# Nanobody side chains at a helix-and-strand site on TusD

The target was the sulfurtransferase complex subunit TusD, from the Alteromonas/Salinimonas group: MATYSVLVTTSPFDSSNARRAISFCTSAIELGDKIQQIFFYQAGVYHANALINPTNDEYNPYFQWCEIHQSAATRLWVCVTAAAKRGIMSKHEAAIAEKTQHNVVFPFEQVGLGEFFTELHQCDRLVQF

The starting binder was a nanobody: DVQLVESGGGLVQPGGSLRLSCAASGFTLNEYIMGWFRQAPGKEREFIGAIIRGVGMTGYAYSEKGRFTISRDNSKNTLYLQMNSLRPEDTAVYYCAASRAEGVKPEAYIYWGQGTLVTVSS

A model of the two together, with the target as the first chain:
């Protein structure tokens, strides 16, 4: 059994990287490996936006991340500062910024780079998308 | 013929600053997780911080409290450690190390420099 940290730095719809990341995580879990965390950084923070609404398809990366969490209890962690800069905020973070709207809800959680590195050093591998 | 060579160590007074360099040859530094470690006399080697391949995201051990900054210059294939507000307890041999892109545990750091000595004393 291998343990992974998965770093996602690209947006959900502008490349094949979201599909590749989801396919990697799904396959690793099916093979009996563990995804210790999925960490969303830079443009990757947009994956955590609960308001994502693809126009016409079976492909919704937001729901697929939620399924991964549901099936394996995989952490869906969003860099708090990178997310806030891009308008991606939990209710708690929105309140700190004196805003009334928010768009990050469970199972996505906002954490810092410290949490990422702590979990990273307990993993066998880092995979980046 | 992979090599990491640290430089920039020396004697510095408390409160001073020092910039360490780590020149890499035989591999592309940006394709690896690069880390800085130190070892004080009589102590275990201690993790300082790391920079993630490609994206340049940095993380630090809690003990550093913002005094140290890791950066890299991909055109020179060189890693840096900027150390500010130095204290006598920062006296140590400083090492840079490279972990393979897929390996993140301490034992996955496979390339190590020979180290550069930093002495902080009045």
């Amino acid at each position: 059994m291998a343990t992974y940290s998965v770093l996602v730095t690209t947006s959900p719809f502008d490349s094949s990287n979201a599909r590749r990341a989801i396919s990697f995580c799904t396959s690793a879990i099916e093979l009996g490996d563990k995804i210790q965390q999925i960490f969303f950084y830079q443009a990757g923070v947009y994956h955590a936006n609960a308001l994502i609404n693809p126009t016409n398809d079976e492909y919704n990366p937001y729901f697929q991340w939620c399924e991964i969490h549901q099936s394996a209890a995989t952490r869906l962690w969003v860099c708090v500062t990178a997310a806030a800069k891009r308008g991606i905020m939990s209710k708690h973070e929105a309140a700190i910024a004196e805003k009334t709207q928010h768009n990050v809800v469970f199972p996505f959680e906002q954490v810092g780079l410290g949490e990422f590195f702590t979990e990273l050093h307990q993993c066998d591998r880092l995979v980046q998308f | 013929d992979v090599q990491l060579v640290e430089s920039g160590g020396g004697l510095v007074q408390p409160g001073g600053s020092l910039r360490l360099s780590c020149a890499a040859s035989g591999f592309t530094l940006n394709e690896y997780i690069m880390g800085w470690f130190r070892q004080a006399p009589g102590k275990e080697r201690e993790f300082i911080g790391a920079i993630i391949r490609g994206v340049g995201m940095t993380g630090y051990a809690y003990s550093e409290k913002g005094r140290f900054t890791i950066s890299r210059d991909n055109s020179k294939n060189t890693l840096y450690l900027q150390m500010n507000s130095l204290r006598p307890e920062d006296t140590a041999v400083y090492y840079c190390a490279a972990s393979r892109a897929e390996g993140v545990k301490p034992e996955a750091y496979i390339y190590w420099g020979q180290g550069t000595l930093v002495t902080v004393s009045s």

The site combined a largely hydrophobic helical face (the target's L113, F116, F117, L120 and H121) with neighbouring strands and loops, including L7, T9, F39, Y41, Q42 and the stretch from C123 to Q128. Numbering is sequential along each chain and follows no antibody scheme.

Every structure and binding verdict here was computed, not measured. Each design was made from, and compared with, the best so far, called the incumbent.

## CDR2 and the helical face

The first design changed A to V at position 50, in CDR2, where alanine only grazed the target's F117. The edit seemed to help predicted binding and was kept. Valine packed against F117, probably because its extra methyl groups spanned a gap. The binder's M57 also reached F117, while its I52 lost contact with the target's F116.

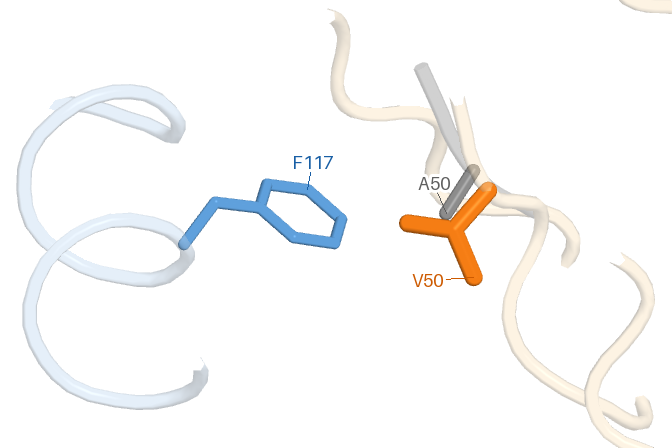
A to V at position 50 beside the target's F117, with the old side chain gray, the new one orange and target residues blue. The close-ups each come from a single predicted structure, whose polar contacts are dashed; the description keeps to bonds found in a majority of the models.

Next came L to V at position 29 (CDR1), T to I at 58 (CDR2) and I to G at 110 (CDR3). Only T58 had met the target, brushing its L113 and F117. Against the incumbent, this design likely won on predicted binding, and all three edits were carried forward. I58 merely brushed F117 and the others still made no steady contact, so the contacts did not explain the gain.

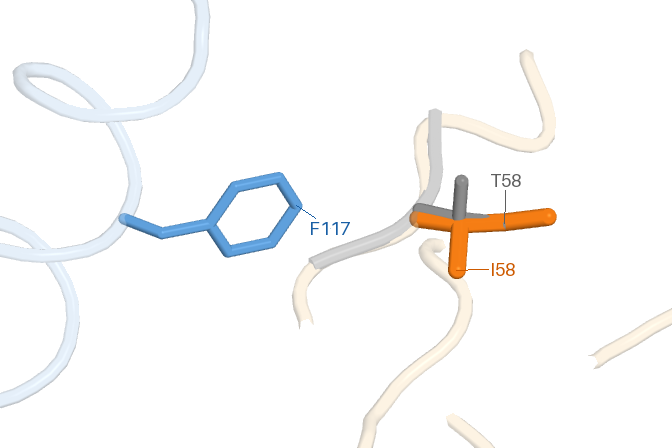
T to I at position 58, near the target's F117.

## The binder's loops along the strand edge

E to I at position 102 replaced a CDR3 residue whose backbone hydrogen-bonded to that of the target's L126. Here the edit sharply lowered predicted binding. No reliable pose emerged, but a branched, nonpolar side chain may have suited this partly polar edge poorly.

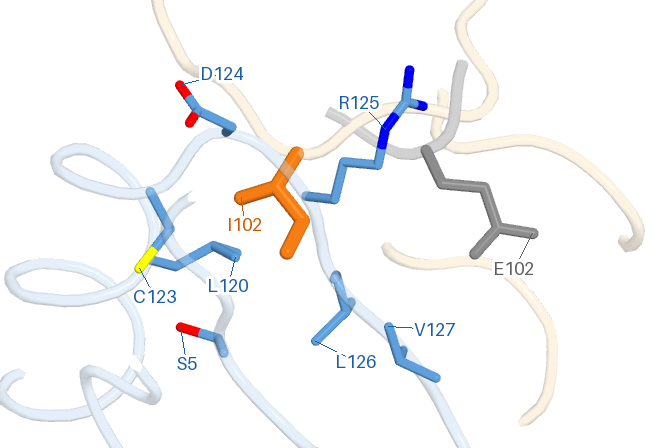
E to I at position 102, overlaid on the earlier pose near the target's D124, R125, L126 and V127.

Another design combined R to S at position 53, I to T at 58 and V to E at 104. R53 had packed against the target's Q128 and made a backbone hydrogen bond to it, I58 had grazed F117, and V104 had rested on L120 and H121. The set seemed to hurt predicted binding badly. The binder could not be placed with confidence. A charge beside the target's L120 was one plausible cost, though it was not tested alone.

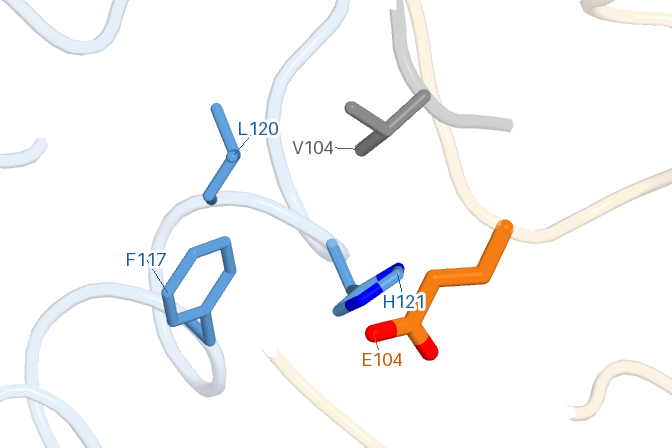
V to E at position 104, overlaid on the earlier pose with the target's F117, L120 and H121.

G to W at position 59 came with G to S at 103 and V to S at 104. G59 had lightly touched the target's F117, G103 had skimmed D124 and R125, and V104 had leaned on L120 and H121. Against the incumbent, the trio likely lost heavily on predicted binding. Its pose was uncertain. Tryptophan may have crowded the helix, and serine at 104 offered less hydrophobic surface than valine.

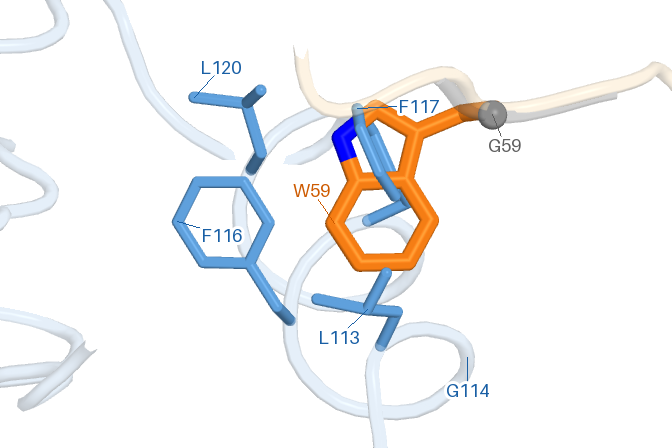
G to W at position 59, overlaid on the earlier pose by the target's L113, F116, F117 and L120.

The following edits were R to T at position 53, V to Y at 55 and K to R at 105. R53 had held the target's Q128, V55 had packed against T9 and Q42, and K105 had formed a salt bridge with D124. Here predicted binding fell steeply. No dependable contacts could be read. Since arginine preserved the charge at 105, the bulky tyrosine or the shortened residue 53 looked the likelier cause.

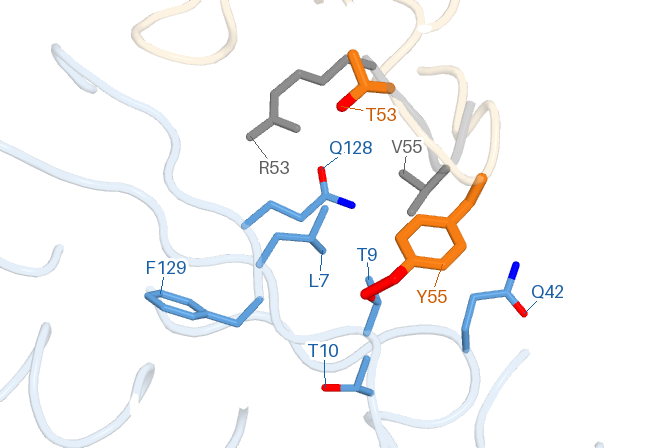
V to Y at position 55 and R to T at 53, near the target's T9, Q42 and Q128.

## Around the target's L126

One design brought together I to M at position 33 (CDR1), I to L at 52 (CDR2) and A to F at 101 (CDR3). I33 had just reached the target's L126, I52 had packed against F117 and L126, and A101 had grazed R125. The combination seemed to help predicted binding and became the incumbent.

M33 now packed against the target's L126, L52 added F116, and F101 made a backbone hydrogen bond to R125. The binder's E102 gained packing with L126 and a hydrogen bond to Q128, while its V104 left H121 and gained a backbone-to-backbone bond with D124. Methionine's reach and leucine's different branching may have filled the hydrophobic patch better, but no edit could be credited separately.

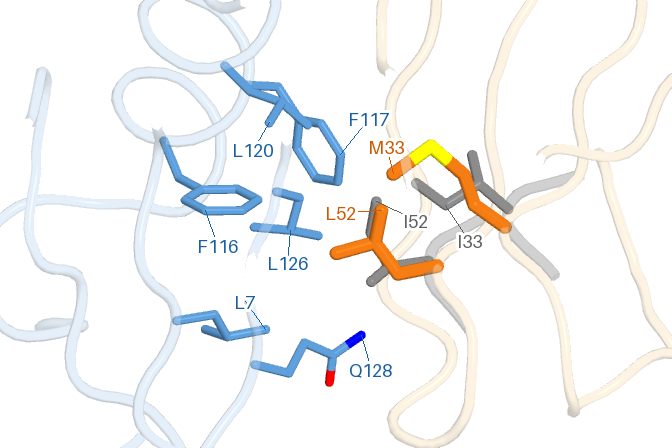
I to L at position 52 and I to M at 33, with the target's F116, F117 and L126.

V to W at position 55 was joined by G to Y at 103 and K to L at 105. V55 had sat against the target's T9 and Q42, G103 had skimmed D124 and R125, and K105 had paired with D124. Against the new incumbent, these edits likely lost by a wide margin on predicted binding. No convincing complex formed. Leucine could not make the salt bridge, and the large rings may have lacked room.

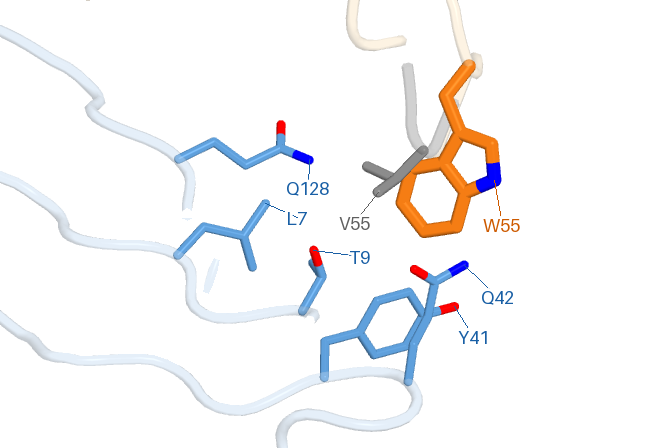
V to W at position 55, among the target's L7, T9, Y41, Q42 and Q128.

Within CDR3, a design made F to W at position 101, E to A at 102 and K to R at 105. F101 had bonded to the target's R125, E102 to L126 and Q128, and K105 to D124. Here the edits greatly lowered expected binding, leaving the pose unresolved. Alanine could not supply glutamate's side-chain hydrogen bonding, a possible cause, although the two conservative edits might also have mattered.

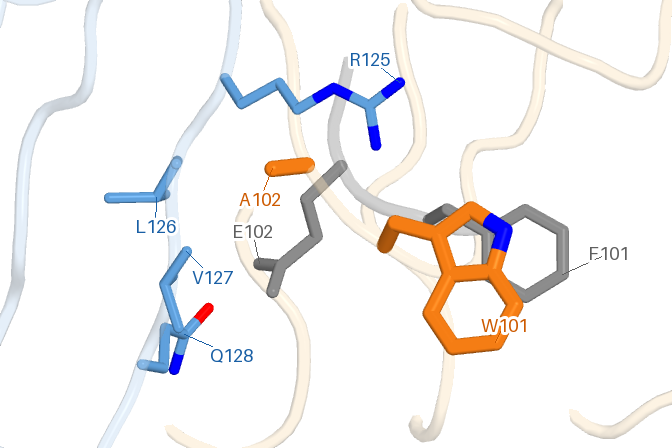
E to A at position 102 and F to W at 101, along the target's R125 to Q128.

Then came V to L at position 50, L to Y at 52 and E to D at 102. V50 had packed against the target's F117, L52 against F116, F117 and L126, and E102 against L126 and Q128. Together they seemed to hurt modelled binding severely. With no trustworthy pose, the reasons remained guesses: larger residues may have overfilled the hydrophobic patch, and aspartate kept the charge but shortened its reach.

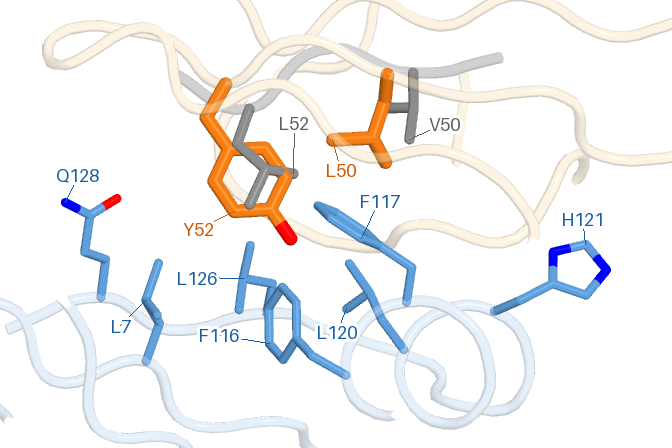
L to Y at position 52 and V to L at 50, facing the target's F116, F117 and L126.

## The CDR2 tip and its neighbours

V to T at position 55 accompanied M to L at 57 and G to S at 103. V55 had touched the target's T9 and Q42, M57 had nestled among L7, F39, Y41, F116 and F117, and G103 had brushed D124 and R125. Against the incumbent, the design likely lost on predicted binding.

T55 made only glancing contacts, and S103 touched what glycine had. L57 kept the target's Y41 and F117 and added L113, but lost L7, F39 and F116, suggesting that branched leucine reached less deeply than methionine. The binder's M33 also lost its packing, and K105 its salt bridge.

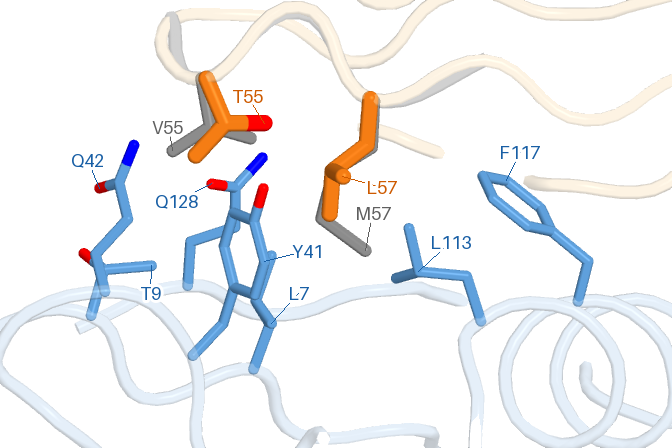
M to L at position 57 and V to T at 55, with the target's L7, T9, Y41, L113 and F117.

The next design carried M to F at position 33, V to L at 55 and F to E at 101. M33 had lain against the target's L126, V55 against T9 and Q42, and F101 had bonded through its backbone to R125. Here computed binding dropped a long way, and the binder found no clear placement. Added bulk at 33 or 55 could have been responsible, as could the new charge at 101.

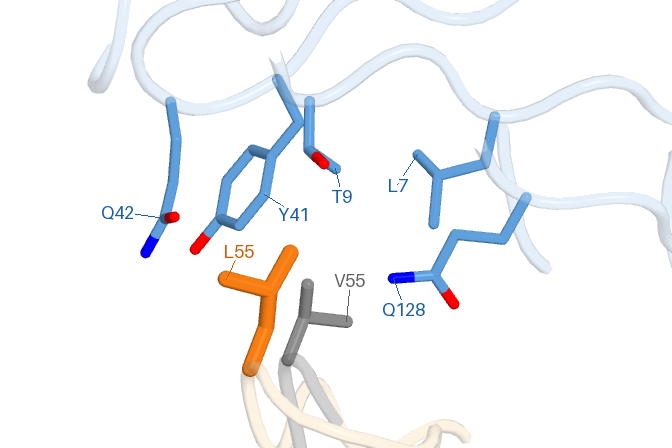
V to L at position 55, beside the target's T9, Y41 and Q42.

## The strand edge and the aromatic pocket

E to Y at position 102 was tried alone. Glutamate had paired with the backbone of the target's L126 and hydrogen-bonded to Q128, packing against both. The edit seemed to hurt predicted binding greatly. Tyrosine lost both bonds, instead packing against the target's L120, H121 and L126 and hydrogen-bonding to H121. The binder's V104 gained contact with H121, but its M33, F47 and V50 lost their packing. The ring apparently made its new contacts at the expense of the surrounding fit.

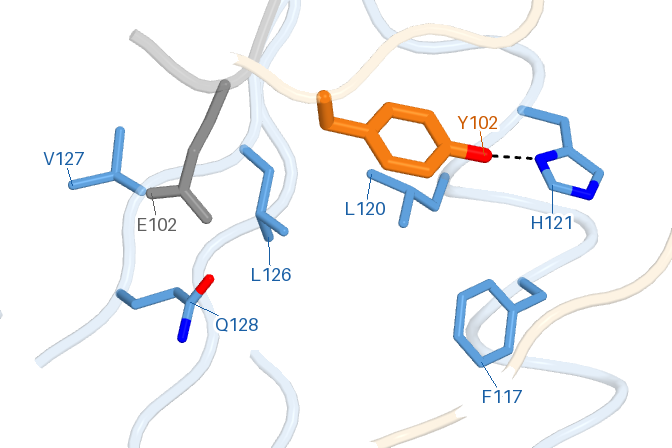
E to Y at position 102, with the target's L120, H121, L126 and Q128.

M to K at position 57 was combined with E to S at 102 and V to H at 104. M57 had occupied the pocket around the target's F39 and F116, E102 had held L126 and Q128, and V104 had contacted L120, D124 and R125. Against the incumbent, this set likely lost badly on predicted binding. It gave no credible pose. Burying lysine's charge among aromatic rings would probably be costly, but the other edits could have contributed.

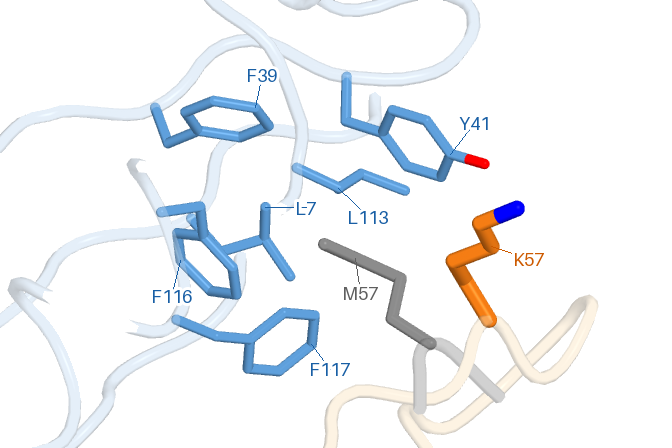
M to K at position 57, among the target's L7, F39, Y41, F116 and F117.

G to N at position 103 altered a residue that only skimmed the target's D124 and R125. Here the edit strongly lowered predicted binding. Asparagine skimmed the same pair, and the binder's M33 lost its packing against the target's L126. These contacts explained little of so large a drop, though glycine may have allowed a loop shape that other residues resist.

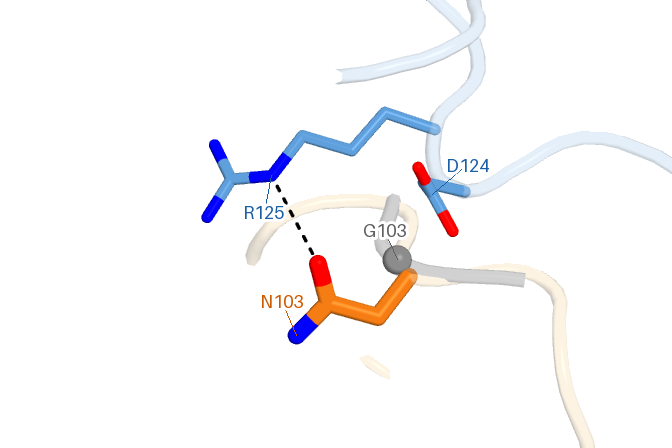
G to N at position 103, next to the target's D124 and R125.

M to F at position 57 replaced the side chain lying among the target's L7, F39, Y41, F116 and F117. The edit seemed to do great harm to predicted binding, and no pose could be trusted. Hydrophobicity alone appeared insufficient: the pocket probably suited a slender, flexible chain better than a rigid ring.

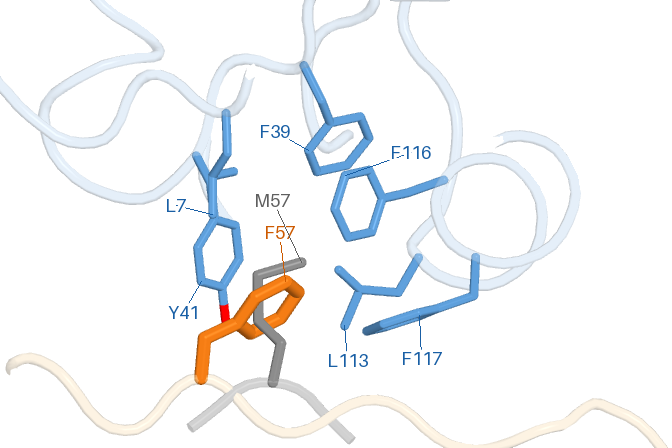
M to F at position 57, with the target's L7, F39, Y41, F116 and F117.

R to H at position 53 came with I to M at 58 and E to N at 102. R53 had engaged the target's Q128, I58 had grazed F117, and E102 had bonded to L126 and Q128. Against the incumbent, the design likely lost by far on predicted binding. H53 kept its hold on Q128 and added a hydrogen bond, while M58 still grazed F117. N102 added a bond to the backbone of L126 but let go of Q128, and the binder's M33 lost its packing. Those losses may have outweighed the extra hydrogen bonds.

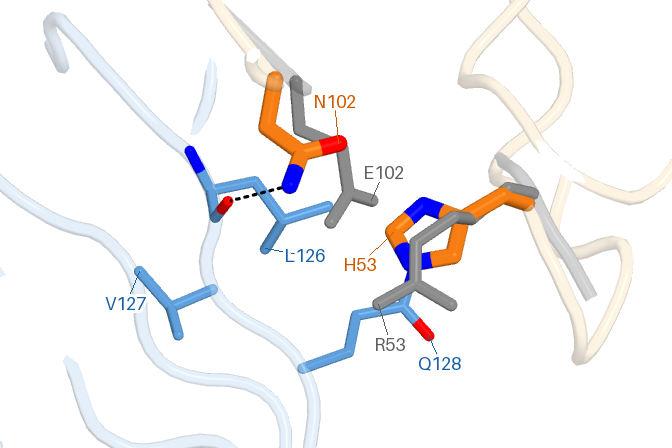
E to N at position 102 and R to H at 53, along the target's L126, V127 and Q128.

L to Y at position 52 was also made alone, where leucine had packed against the target's F116, F117 and L126. Here predicted binding fell drastically, with no well-defined pose. Tyrosine was probably too large or too polar for this patch.

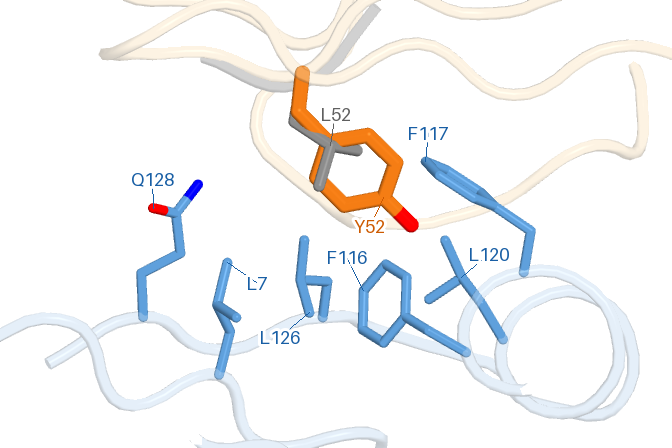
L to Y at position 52, overlaid on the earlier pose with the target's F116, F117 and L126.

## The whole interface

The best design was the seventh, with predicted binding far better than the start's. It carried V29, M33, V50, L52, I58, F101 and G110: DVQLVESGGGLVQPGGSLRLSCAASGFTVNEYMMGWFRQAPGKEREFIGVILRGVGMIGYAYSEKGRFTISRDNSKNTLYLQMNSLRPEDTAVYYCAASRFEGVKPEAYGYWGQGTLVTVSS

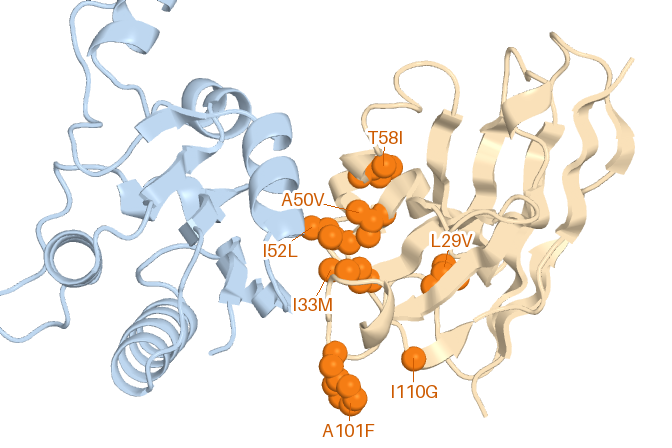
The whole final complex, with the target pale blue, the binder pale orange and side chains that differ from the start as orange spheres.

The predictions favored moderately sized aliphatic side chains on the target's hydrophobic surface: the binder's V50 on F117, L52 across F116, F117 and L126, M33 on L126, and flexible M57 in the aromatic pocket. Compact V55 fitted beside the target's T9 and Q42. The binder's F47 rested on the target's H121 but was never varied.

Along the strand edge, they favored glutamate at 102, bonded to the target's L126 and Q128, and glycine at 103. The binder's R53 on Q128, F101 on R125, V104 on L120 and D124, and positive K105 opposite D124 completed the interface, though these were edited only in combinations.

The clearest things to avoid were tyrosine at 52, phenylalanine at 57, isoleucine or tyrosine at 102, and asparagine at 103. Less directly, the predictions also weighed against extra bulk at 55 and polar or charged residues at 57 and 104.